The target is a carrier domain-containing protein from Robinsoniella sp. RHS.

Target sequence: MEGVIGMYERKEIYSIIRNILRTLFGDDYTECDFDSIGENDRIDDLFEVNSIMAIQIIVCFENEMEFELEDEDLTQETVTSLKNLAECYYQRKGNKELT

Starting nanobody, numbered sequentially like the target: QVQLQESGGGLVQAGGSLRLSCVASGRISSDDIWVWFRQAPGKERKFVAAISRTRKRYAESVKGRFTISRDNAKNTVHLQMNSLKPEDTAVYYCHSINLRAFELYWGKGTQVTVSS

Backbone model:
């Protein structure tokens, strides 16, 4: 389902997520190479992520990707990895655009 | 530097209404994301509502009672709080996220107290 018209490719999604992480964590994690963060890295292993920061990641991701997560997606588990965030995007926006 | 200032808090009886405002000083983008959080005594800070360029989101506990809105021309975000309950008692914090400048800002908070 990647490459559906109006959908971001995974590389683009990961770049967007890295920019979000840089915004939220860059001041506290000055030695982090945000461009090296990969799809299998755990965000909550790399950074201290509390419930506020999970919400910040989620609302930023929705804004950048122009889609809507459901209330059940507003959890710390959603932000465990770049791969998980991308899968949430494809699940929510892909379903709406295909139907 | 941007500073956020909340206003509109106070004491209100249950069932009443309050309108919170958050005004940003300095230049701020219409693409900024604004979030209201609240913190009850002895509790952690919790999400209330968010507004982005195209979307609004609400915590389940406030859906149907609270409305977030923004006035980009005035660099202001509002939280209309209706049907207030004692459990809404908290310090309410305004928060903004500027992804283009990689900047985060917090207000100092405004107290809301709902008496039964």
């Amino acid at each position: 389902m990647e490459g559906v018209i109006g959908m971001y490719e995974r590389k683009e999604i990961y770049s967007i997520i890295r920019n979000i992480l840089r915004t939220l964590f860059g001041d506290d994690y000055t030695e982090c190479d945000f461009d090296s963060i990969g799809e299998n890295d755990r965000i909550d292993d790399l950074f201290e992520v509390n419930s506020i920061m999970a919400i910040q990641i989620i609302v930023c991701f929705e804004n950048e990707m122009e889609f809507e997560l459901e209330d059940e997606d507003l959890t710390q588990e959603t932000v465990t990895s770049l791969k998980n965030l991308a899968e949430c995007y494809y699940q929510r926006k892909g379903n709406k655009e295909l139907t | 530097q941007v500073q956020l200032q909340e206003s509109g808090g106070g004491l209100v009886q249950a069932g009443g209404s309050l309108r919170l405002s958050c005004v940003a000083s300095g230049r701020i983008s219409s693409d900024d994301i604004w979030v209201w959080f609240r913190q009850a005594p002895g509790k952690e800070r919790k999400f209330v509502a968010a507004i982005s360029r195209t979307r609004k989101r609400y915590a389940e506990s406030v859906k149907g009672r609270f409305t977030i809105s923004r006035d980009n021309a005035k660099n202001t975000v509002h939280l209309q709080m209706n049907s207030l309950k004692p459990e809404d008692t908290a310090v309410y914090y305004c928060h903004s996220i500027n992804l283009r400048a990689f900047e985060l800002y917090w207000g100092k908070g405004t107290q809301v107290t709902v008496s039964s």

All structures and binding effects here are computed predictions, not experimental findings.

Do the nanobody replacements Arg55 to Gln and Phe102 to Pro strengthen, weaken or preserve binding?

Prediction: They strengthen it, by this estimate, and both are carried forward. In CDR2, Gln55 keeps arginine's hydrogen bond to the backbone of target Phe67 but loses the one to Glu66. In CDR3, Pro102 touches only target Thr23, whereas phenylalanine also reached Asn19 and Arg22. Proline may stiffen the loop, but the shrinking contacts do not explain the gain.

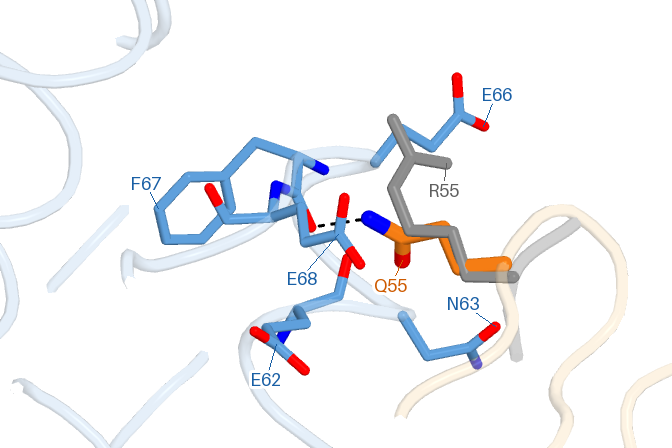
Arg55 to Gln near target Glu66 and Phe67, with the old side chain gray, the new one orange and target residues blue. Each close-up shows one of several predicted models, with close polar atoms joined by dashes; only those that persist from model to model count as bonds in the text.

How do Ser52 to Gly and Ile97 to Met affect complex formation?

Prediction: It should be about the same, so neither is kept. Gly52 in CDR2 gives up serine's hydrogen bond to target Asn63, but the binder's Arg53 backbone supplies another. Met97 in CDR3 covers target Gln56 and Cys60 as isoleucine did, plausibly because it is also nonpolar and can bend to fit.

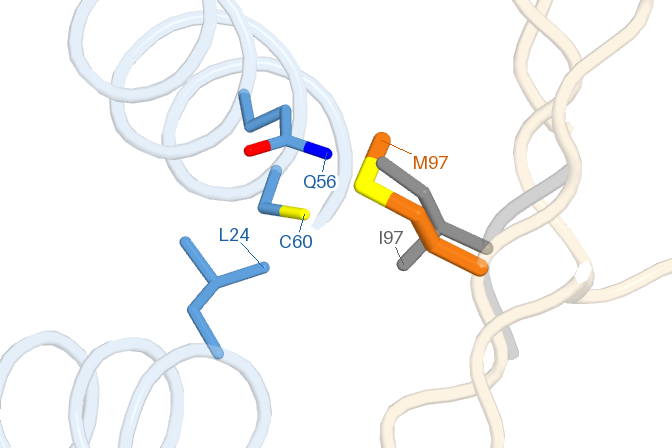
Ile97 to Met, with target Leu24, Gln56 and Cys60.

Do Arg53 to Thr and Ile97 to Leu raise binding?

Prediction: They don't; they lower predicted binding sharply and are discarded. Arg53 in CDR2 only grazed target Asn63, and threonine makes no lasting contact. Leu97 retains target Gln56 but loses Cys60. Moving the side chain's branch point may spoil the fit, although the two replacements cannot be separated.

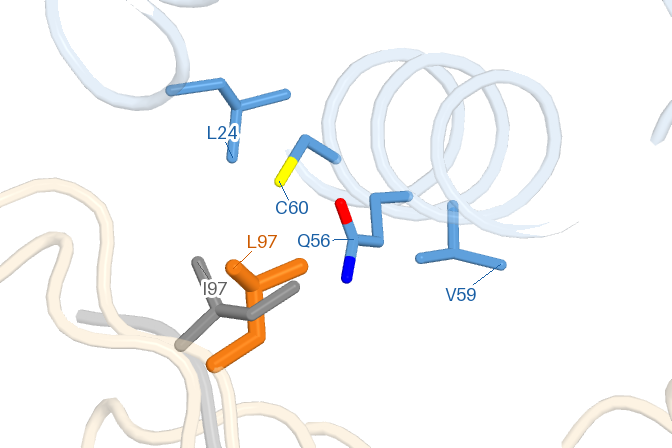
Ile97 to Leu, with target Gln56, Val59 and Cys60.

Is binding worse or better with Arg100 to Gly and Leu104 to Lys?

Prediction: Much worse, as modelled, so both are dropped. Gly100 removes a CDR3 salt bridge to target Glu64. Lys104 trades nonpolar packing on target Leu24 for a hydrogen bond to its backbone, contact with Thr23 and a salt bridge to Asp27. These polar gains apparently cannot make up for the losses.

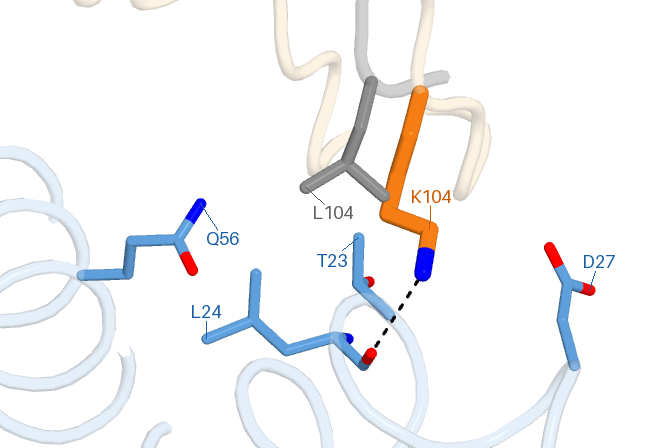
Leu104 to Lys, with target Thr23, Leu24 and Asp27.

Do Ile97 to Phe and Pro102 to Asn damage binding?

Prediction: They do; computed binding suffers badly, and neither stays. Phe97 still lies against target Gln56 and Cys60, while Asn102 nearly loses proline's contact with target Thr23. An awkward aromatic ring or a looser loop could be responsible, but the contacts alone hardly explain so large a drop.

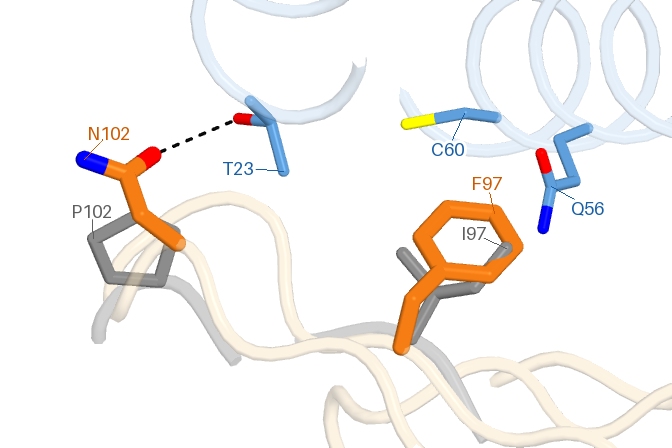
Ile97 to Phe and Pro102 to Asn, with target Thr23, Gln56 and Cys60.

Do Asp32 to Asn, Gln55 to Arg and Leu104 to Gly give the target a stronger partner than the best design so far?

Prediction: No, a far weaker one is expected, and the candidate is set aside. Position 32 in CDR1 makes no lasting contact either way. Arg55 bonds to the backbone of target Glu66 instead of Phe67. Gly104 leaves target Leu24 without its leucine partner, a plausible cost, though undoing the earlier replacement at 55 may also matter.

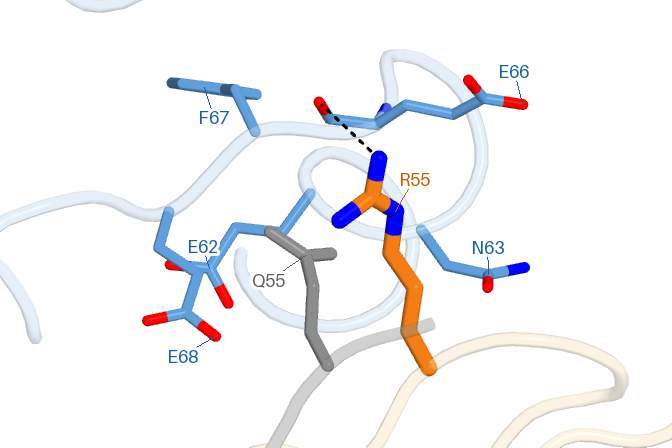
Gln55 to Arg, with target Glu66, Phe67 and Glu68.

What is your best estimate of binding with Ile33 to Leu and Leu99 to Ser?

Prediction: It weakens greatly, by this estimate, and both are rejected. Ile33 in CDR1 rested on target Cys60 and Asn63, and Leu99 in CDR3 spanned target Ile20, Thr23, Cys60 and Glu64. Small, polar serine seems a poor filler for that space, but the candidate has no reliable placement, so its contacts are unknown.

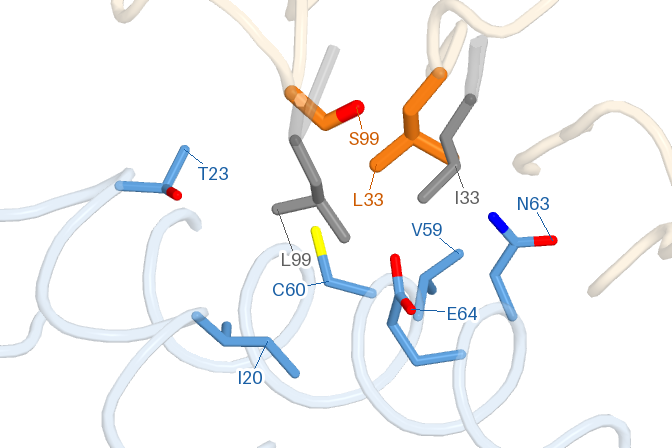
Leu99 to Ser and Ile33 to Leu, with target Ile20, Thr23, Cys60 and Asn63.

What do Gln55 to Leu and Ile97 to Leu do to complex formation?

Prediction: It is predicted to be strongly disfavoured, so neither is retained. Leu55 leans on target Glu62 but cannot make glutamine's hydrogen bond to the Phe67 backbone. Leu97 exchanges target Gln56 for Leu24 while keeping Cys60. A second poor result with Leu97 casts suspicion on it without isolating it.

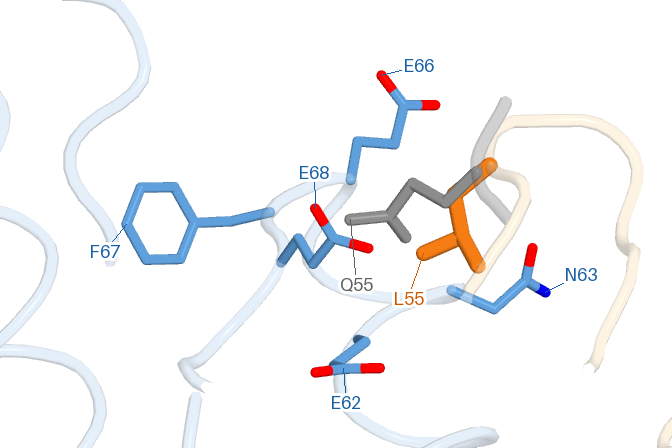
Gln55 to Leu, with target Glu62, Glu66 and Phe67.

Is binding raised by Arg57 to Trp and Ile97 to Leu?

Prediction: It isn't; modelled binding falls steeply, and the best design so far stands. Arg57 in CDR2 formed salt bridges with target Glu62 and Asp71 and bonded to the Leu69 backbone. Bulky, uncharged tryptophan cannot form those bridges. However, Leu97 is present again, and the complex is too uncertain to reveal new contacts at either position.

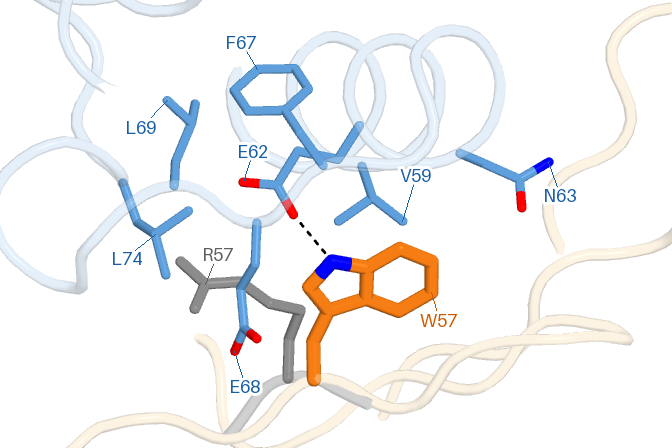
Arg57 to Trp, with target Glu62, Leu69 and Leu74.

Do Ser52 to Gly and Gln55 to Ile make binding worse or better?

Prediction: Better, as computed, and both are carried forward. Ile55 replaces the hydrogen bond to target Phe67 with packing across Glu62, Asn63, Glu66 and Glu68, whose carbon stems can support a nonpolar group. Gly52 again loses its bond to target Asn63 as the binder's Arg53 backbone gains one and Ala50 meets target Val59. Glycine may let CDR2 settle closer, though it brought no gain alongside Met97.

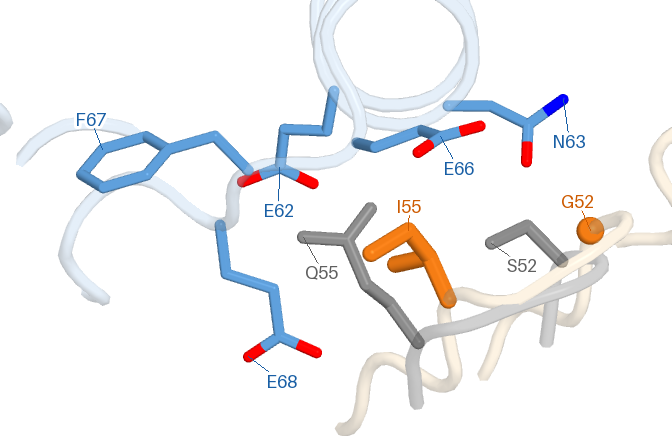
Gln55 to Ile and Ser52 to Gly, with target Glu62, Asn63, Glu66 and Glu68.

Is binding damaged by Ser30 to Val, Ile33 to Val and Lys56 to Ile?

Prediction: It isn't; predicted binding improves, and all three are kept. Position 30 in CDR1 stays clear of the target. The smaller Val33 adds target Val59 to Cys60 and Asn63. Lys56 only brushed target Glu68, whereas Ile56 bonds to it through its backbone. The binder's Asp31 backbone also bonds to target Asn63, suggesting a closer fit that no single replacement can claim.

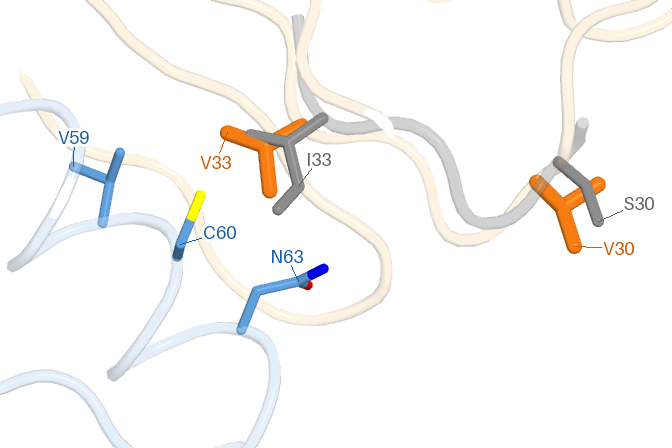
Ile33 to Val and Ser30 to Val, with target Val59, Cys60 and Asn63.

Would Arg53 to Ser, Leu99 to Ala and Leu104 to Gly make a stronger partner for the target?

Prediction: No, a much weaker one in the model, so none is adopted. Ser53 adds a side-chain hydrogen bond to target Asn63. Ala99 and Gly104, however, lose all the steady contacts of the two leucines, including those with target Ile20, Thr23, Leu24 and Cys60. Lost hydrophobic packing is the likeliest explanation.

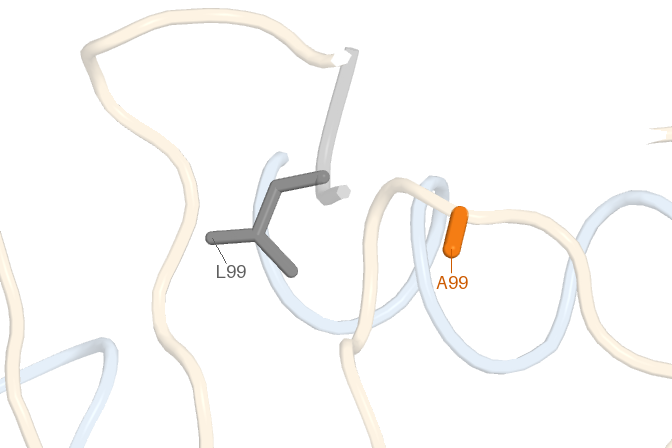
Leu99 to Ala, with the old binder overlaid on the new pose and no target residue near enough to draw.

Do His95 to Tyr and Asn98 to Tyr strengthen, weaken or preserve binding?

Prediction: They weaken it greatly, by this estimate, and are dropped. His95 in CDR3 both packed against and hydrogen-bonded to target Gln56, which Tyr95 scarcely reaches. Position 98 merely grazes target Thr23 either way. The longer tyrosine at 95 may be unable to put its polar group where histidine did.

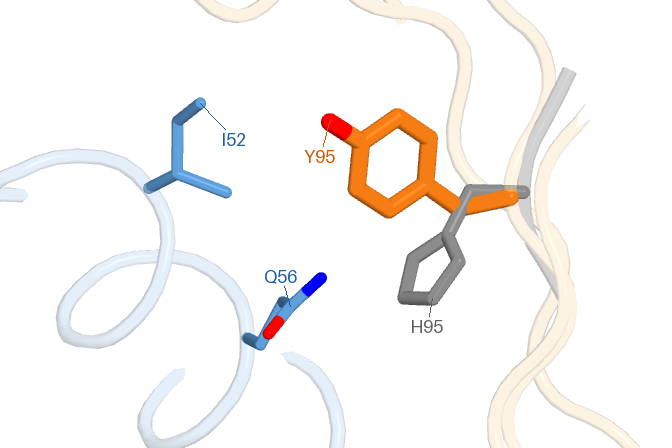
His95 to Tyr, with target Ile52 and Gln56.

How does complex formation respond to Arg53 to Tyr, Arg57 to His and Leu104 to Ile?

Prediction: It is predicted to be essentially unaffected, and the best design so far remains. Tyr53 keeps the backbone bond to target Asn63, and Ile104 keeps the packing on target Thr23 and Leu24. His57 replaces the salt bridges to target Glu62 and Asp71 with hydrogen bonds, suggesting that a suitably placed donor can serve without a full charge.

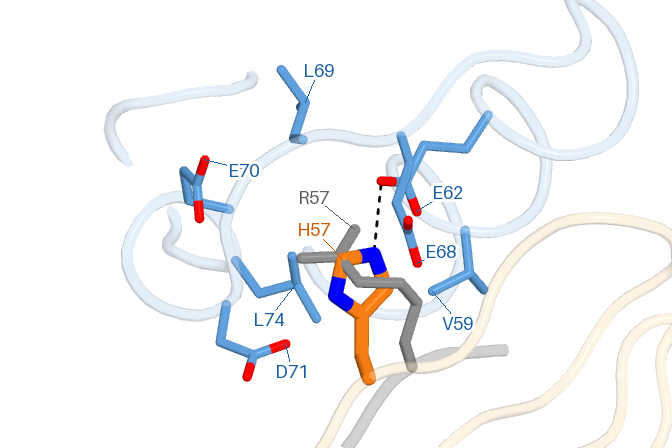
Arg57 to His, with target Glu62, Glu68, Asp71 and Leu74.

Do Val33 to Thr, Ile55 to Thr and Pro102 to Leu raise binding?

Prediction: They don't; computed binding is about flat, so they are not kept. Thr33, shaped like valine, retains target Val59 and hydrogen-bonds to Asn63 but loses Cys60. Thr55 shifts from target Glu62, Asn63 and Glu68 to Glu66. Leu102 adds target Arg22 to Thr23. Gains and losses may cancel.

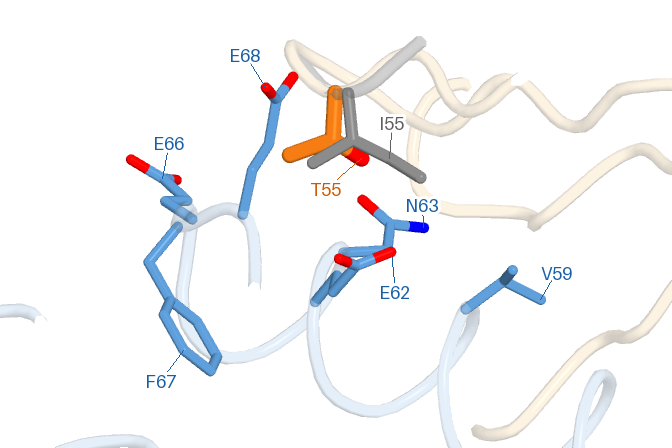
Ile55 to Thr, with target Glu62, Asn63, Glu66 and Glu68.

Is binding worse or better with Gly52 to Ser and Ile56 to Lys?

Prediction: Worse, as modelled, so both reversions are rejected. Ser52 regains its hydrogen bond to target Asn63, but the binder's Arg53 backbone loses its own. Lys56 loses the backbone bond to target Glu68, despite its complementary charge. At least one of Gly52 and Ile56 therefore seems useful, perhaps for positioning the loop.

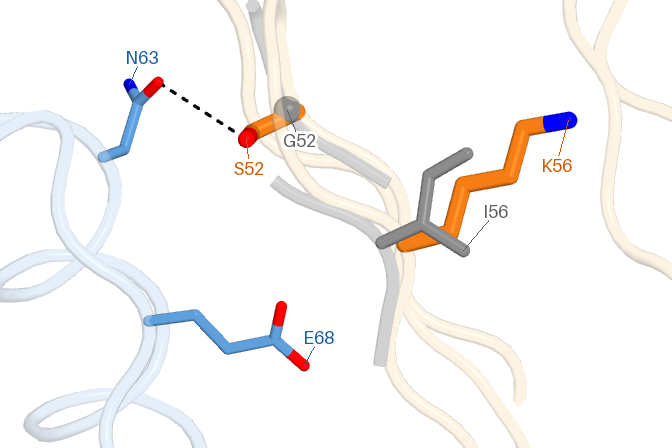
Gly52 to Ser and Ile56 to Lys, with target Asn63 and Glu68.

Do Arg53 to Lys and Leu104 to Met damage binding?

Prediction: They don't; expected binding is about level, and the best design so far is unchanged. Lys53 preserves the bond to target Asn63, which comes from the binder's backbone. Met104 loses target Thr23 but still supplies a nonpolar partner for Leu24, which may be what matters.

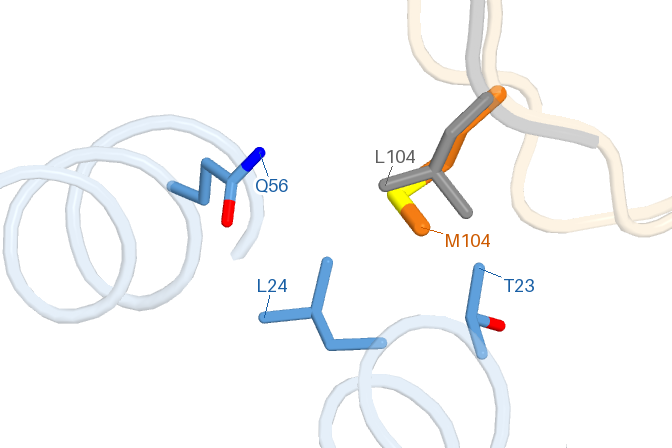
Leu104 to Met, with target Thr23, Leu24 and Gln56.

Does the target get a stronger partner with Thr54 to Asp and Leu104 to His?

Prediction: No, a weaker one is predicted, and neither is retained. Position 54 in CDR2 hardly touches the target either way, but aspartate puts negative charge near target Glu68. His104 keeps target Leu24 and bonds to the Thr23 backbone, yet is more polar than leucine. Repulsion or poorer hydrophobic cover could explain the decline.

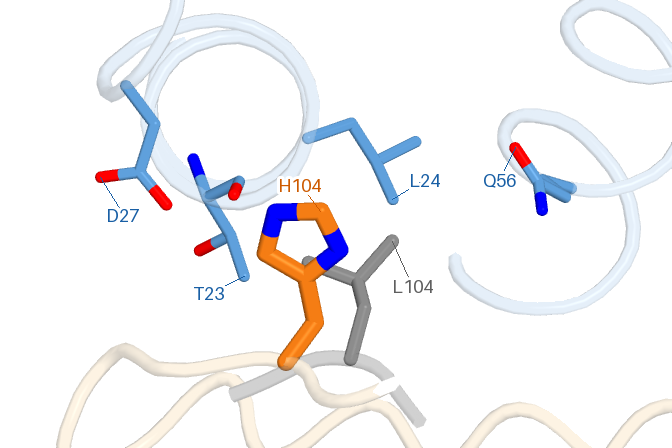
Leu104 to His, with target Thr23, Leu24 and Asp27.

What is your estimate of binding with Ile55 to Arg and Pro102 to Tyr?

Prediction: It weakens, by this estimate, and both are discarded. Arg55 leaves target Glu62 and Asn63 for Glu66, Phe67 and a salt bridge with Glu68. Tyr102 adds target Asn19 and Arg22 to Thr23. Meanwhile, the backbone bonds from binder Asp31 and Ile56 disappear, so the longer side chains may gain their contacts by displacing the loops.

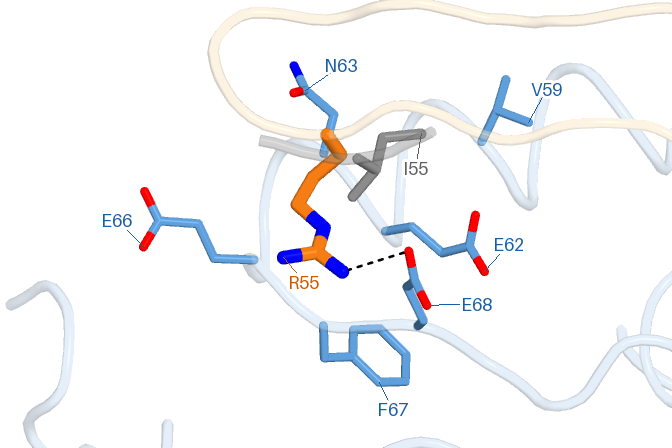
Ile55 to Arg, with target Glu62, Glu66, Phe67 and Glu68.

The best design overall carries Ser30 to Val, Ile33 to Val, Ser52 to Gly, Arg55 to Ile, Lys56 to Ile and Phe102 to Pro. It is predicted to bind far better than the starting nanobody, with a confidently modelled interface.

Final sequence: QVQLQESGGGLVQAGGSLRLSCVASGRISVDDVWVWFRQAPGKERKFVAAIGRTIIRYAESVKGRFTISRDNAKNTVHLQMNSLKPEDTAVYYCHSINLRAPELYWGKGTQVTVSS

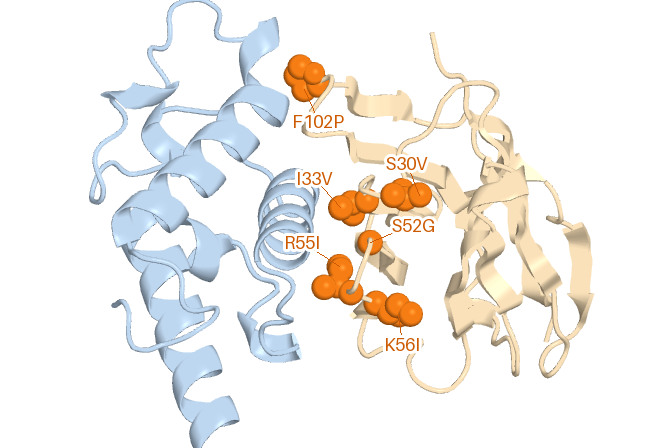
The final complex, with the target pale blue, the binder pale orange and side chains that differ from the start as orange spheres.

The predictions favour nonpolar cover for the target's helices, though replacements came in groups and individual roles are inferred. In CDR3, that means Leu99 against target Ile20, Thr23, Cys60 and Glu64; Ile or Met at 97 against target Gln56 and Cys60; and Leu, Ile or Met at 104 against target Leu24. Pro or Leu suits 102, while His95 bonds to target Gln56 and Arg100 is worth keeping. The binder's Val33 meets target Val59, and its framework residues Phe37, Arg45, Phe47 and Trp106 cover target Ile52 and Ile55.

In CDR2, the predictions favour Gly52, Ile55 and Ile56, a combination accompanied by backbone bonds to target Asn63 and Glu68. Position 57 suits a donor, Arg or His, for target Glu62 and Asp71.

They argue against small residues at binder positions 99 and 104, Lys or His at 104, Leu or Phe at 97, Tyr at 95, Trp at 57, Asp at 54 and Arg at 55. An extra salt bridge is no guarantee of better predicted binding when it comes at the expense of close packing or backbone hydrogen bonds.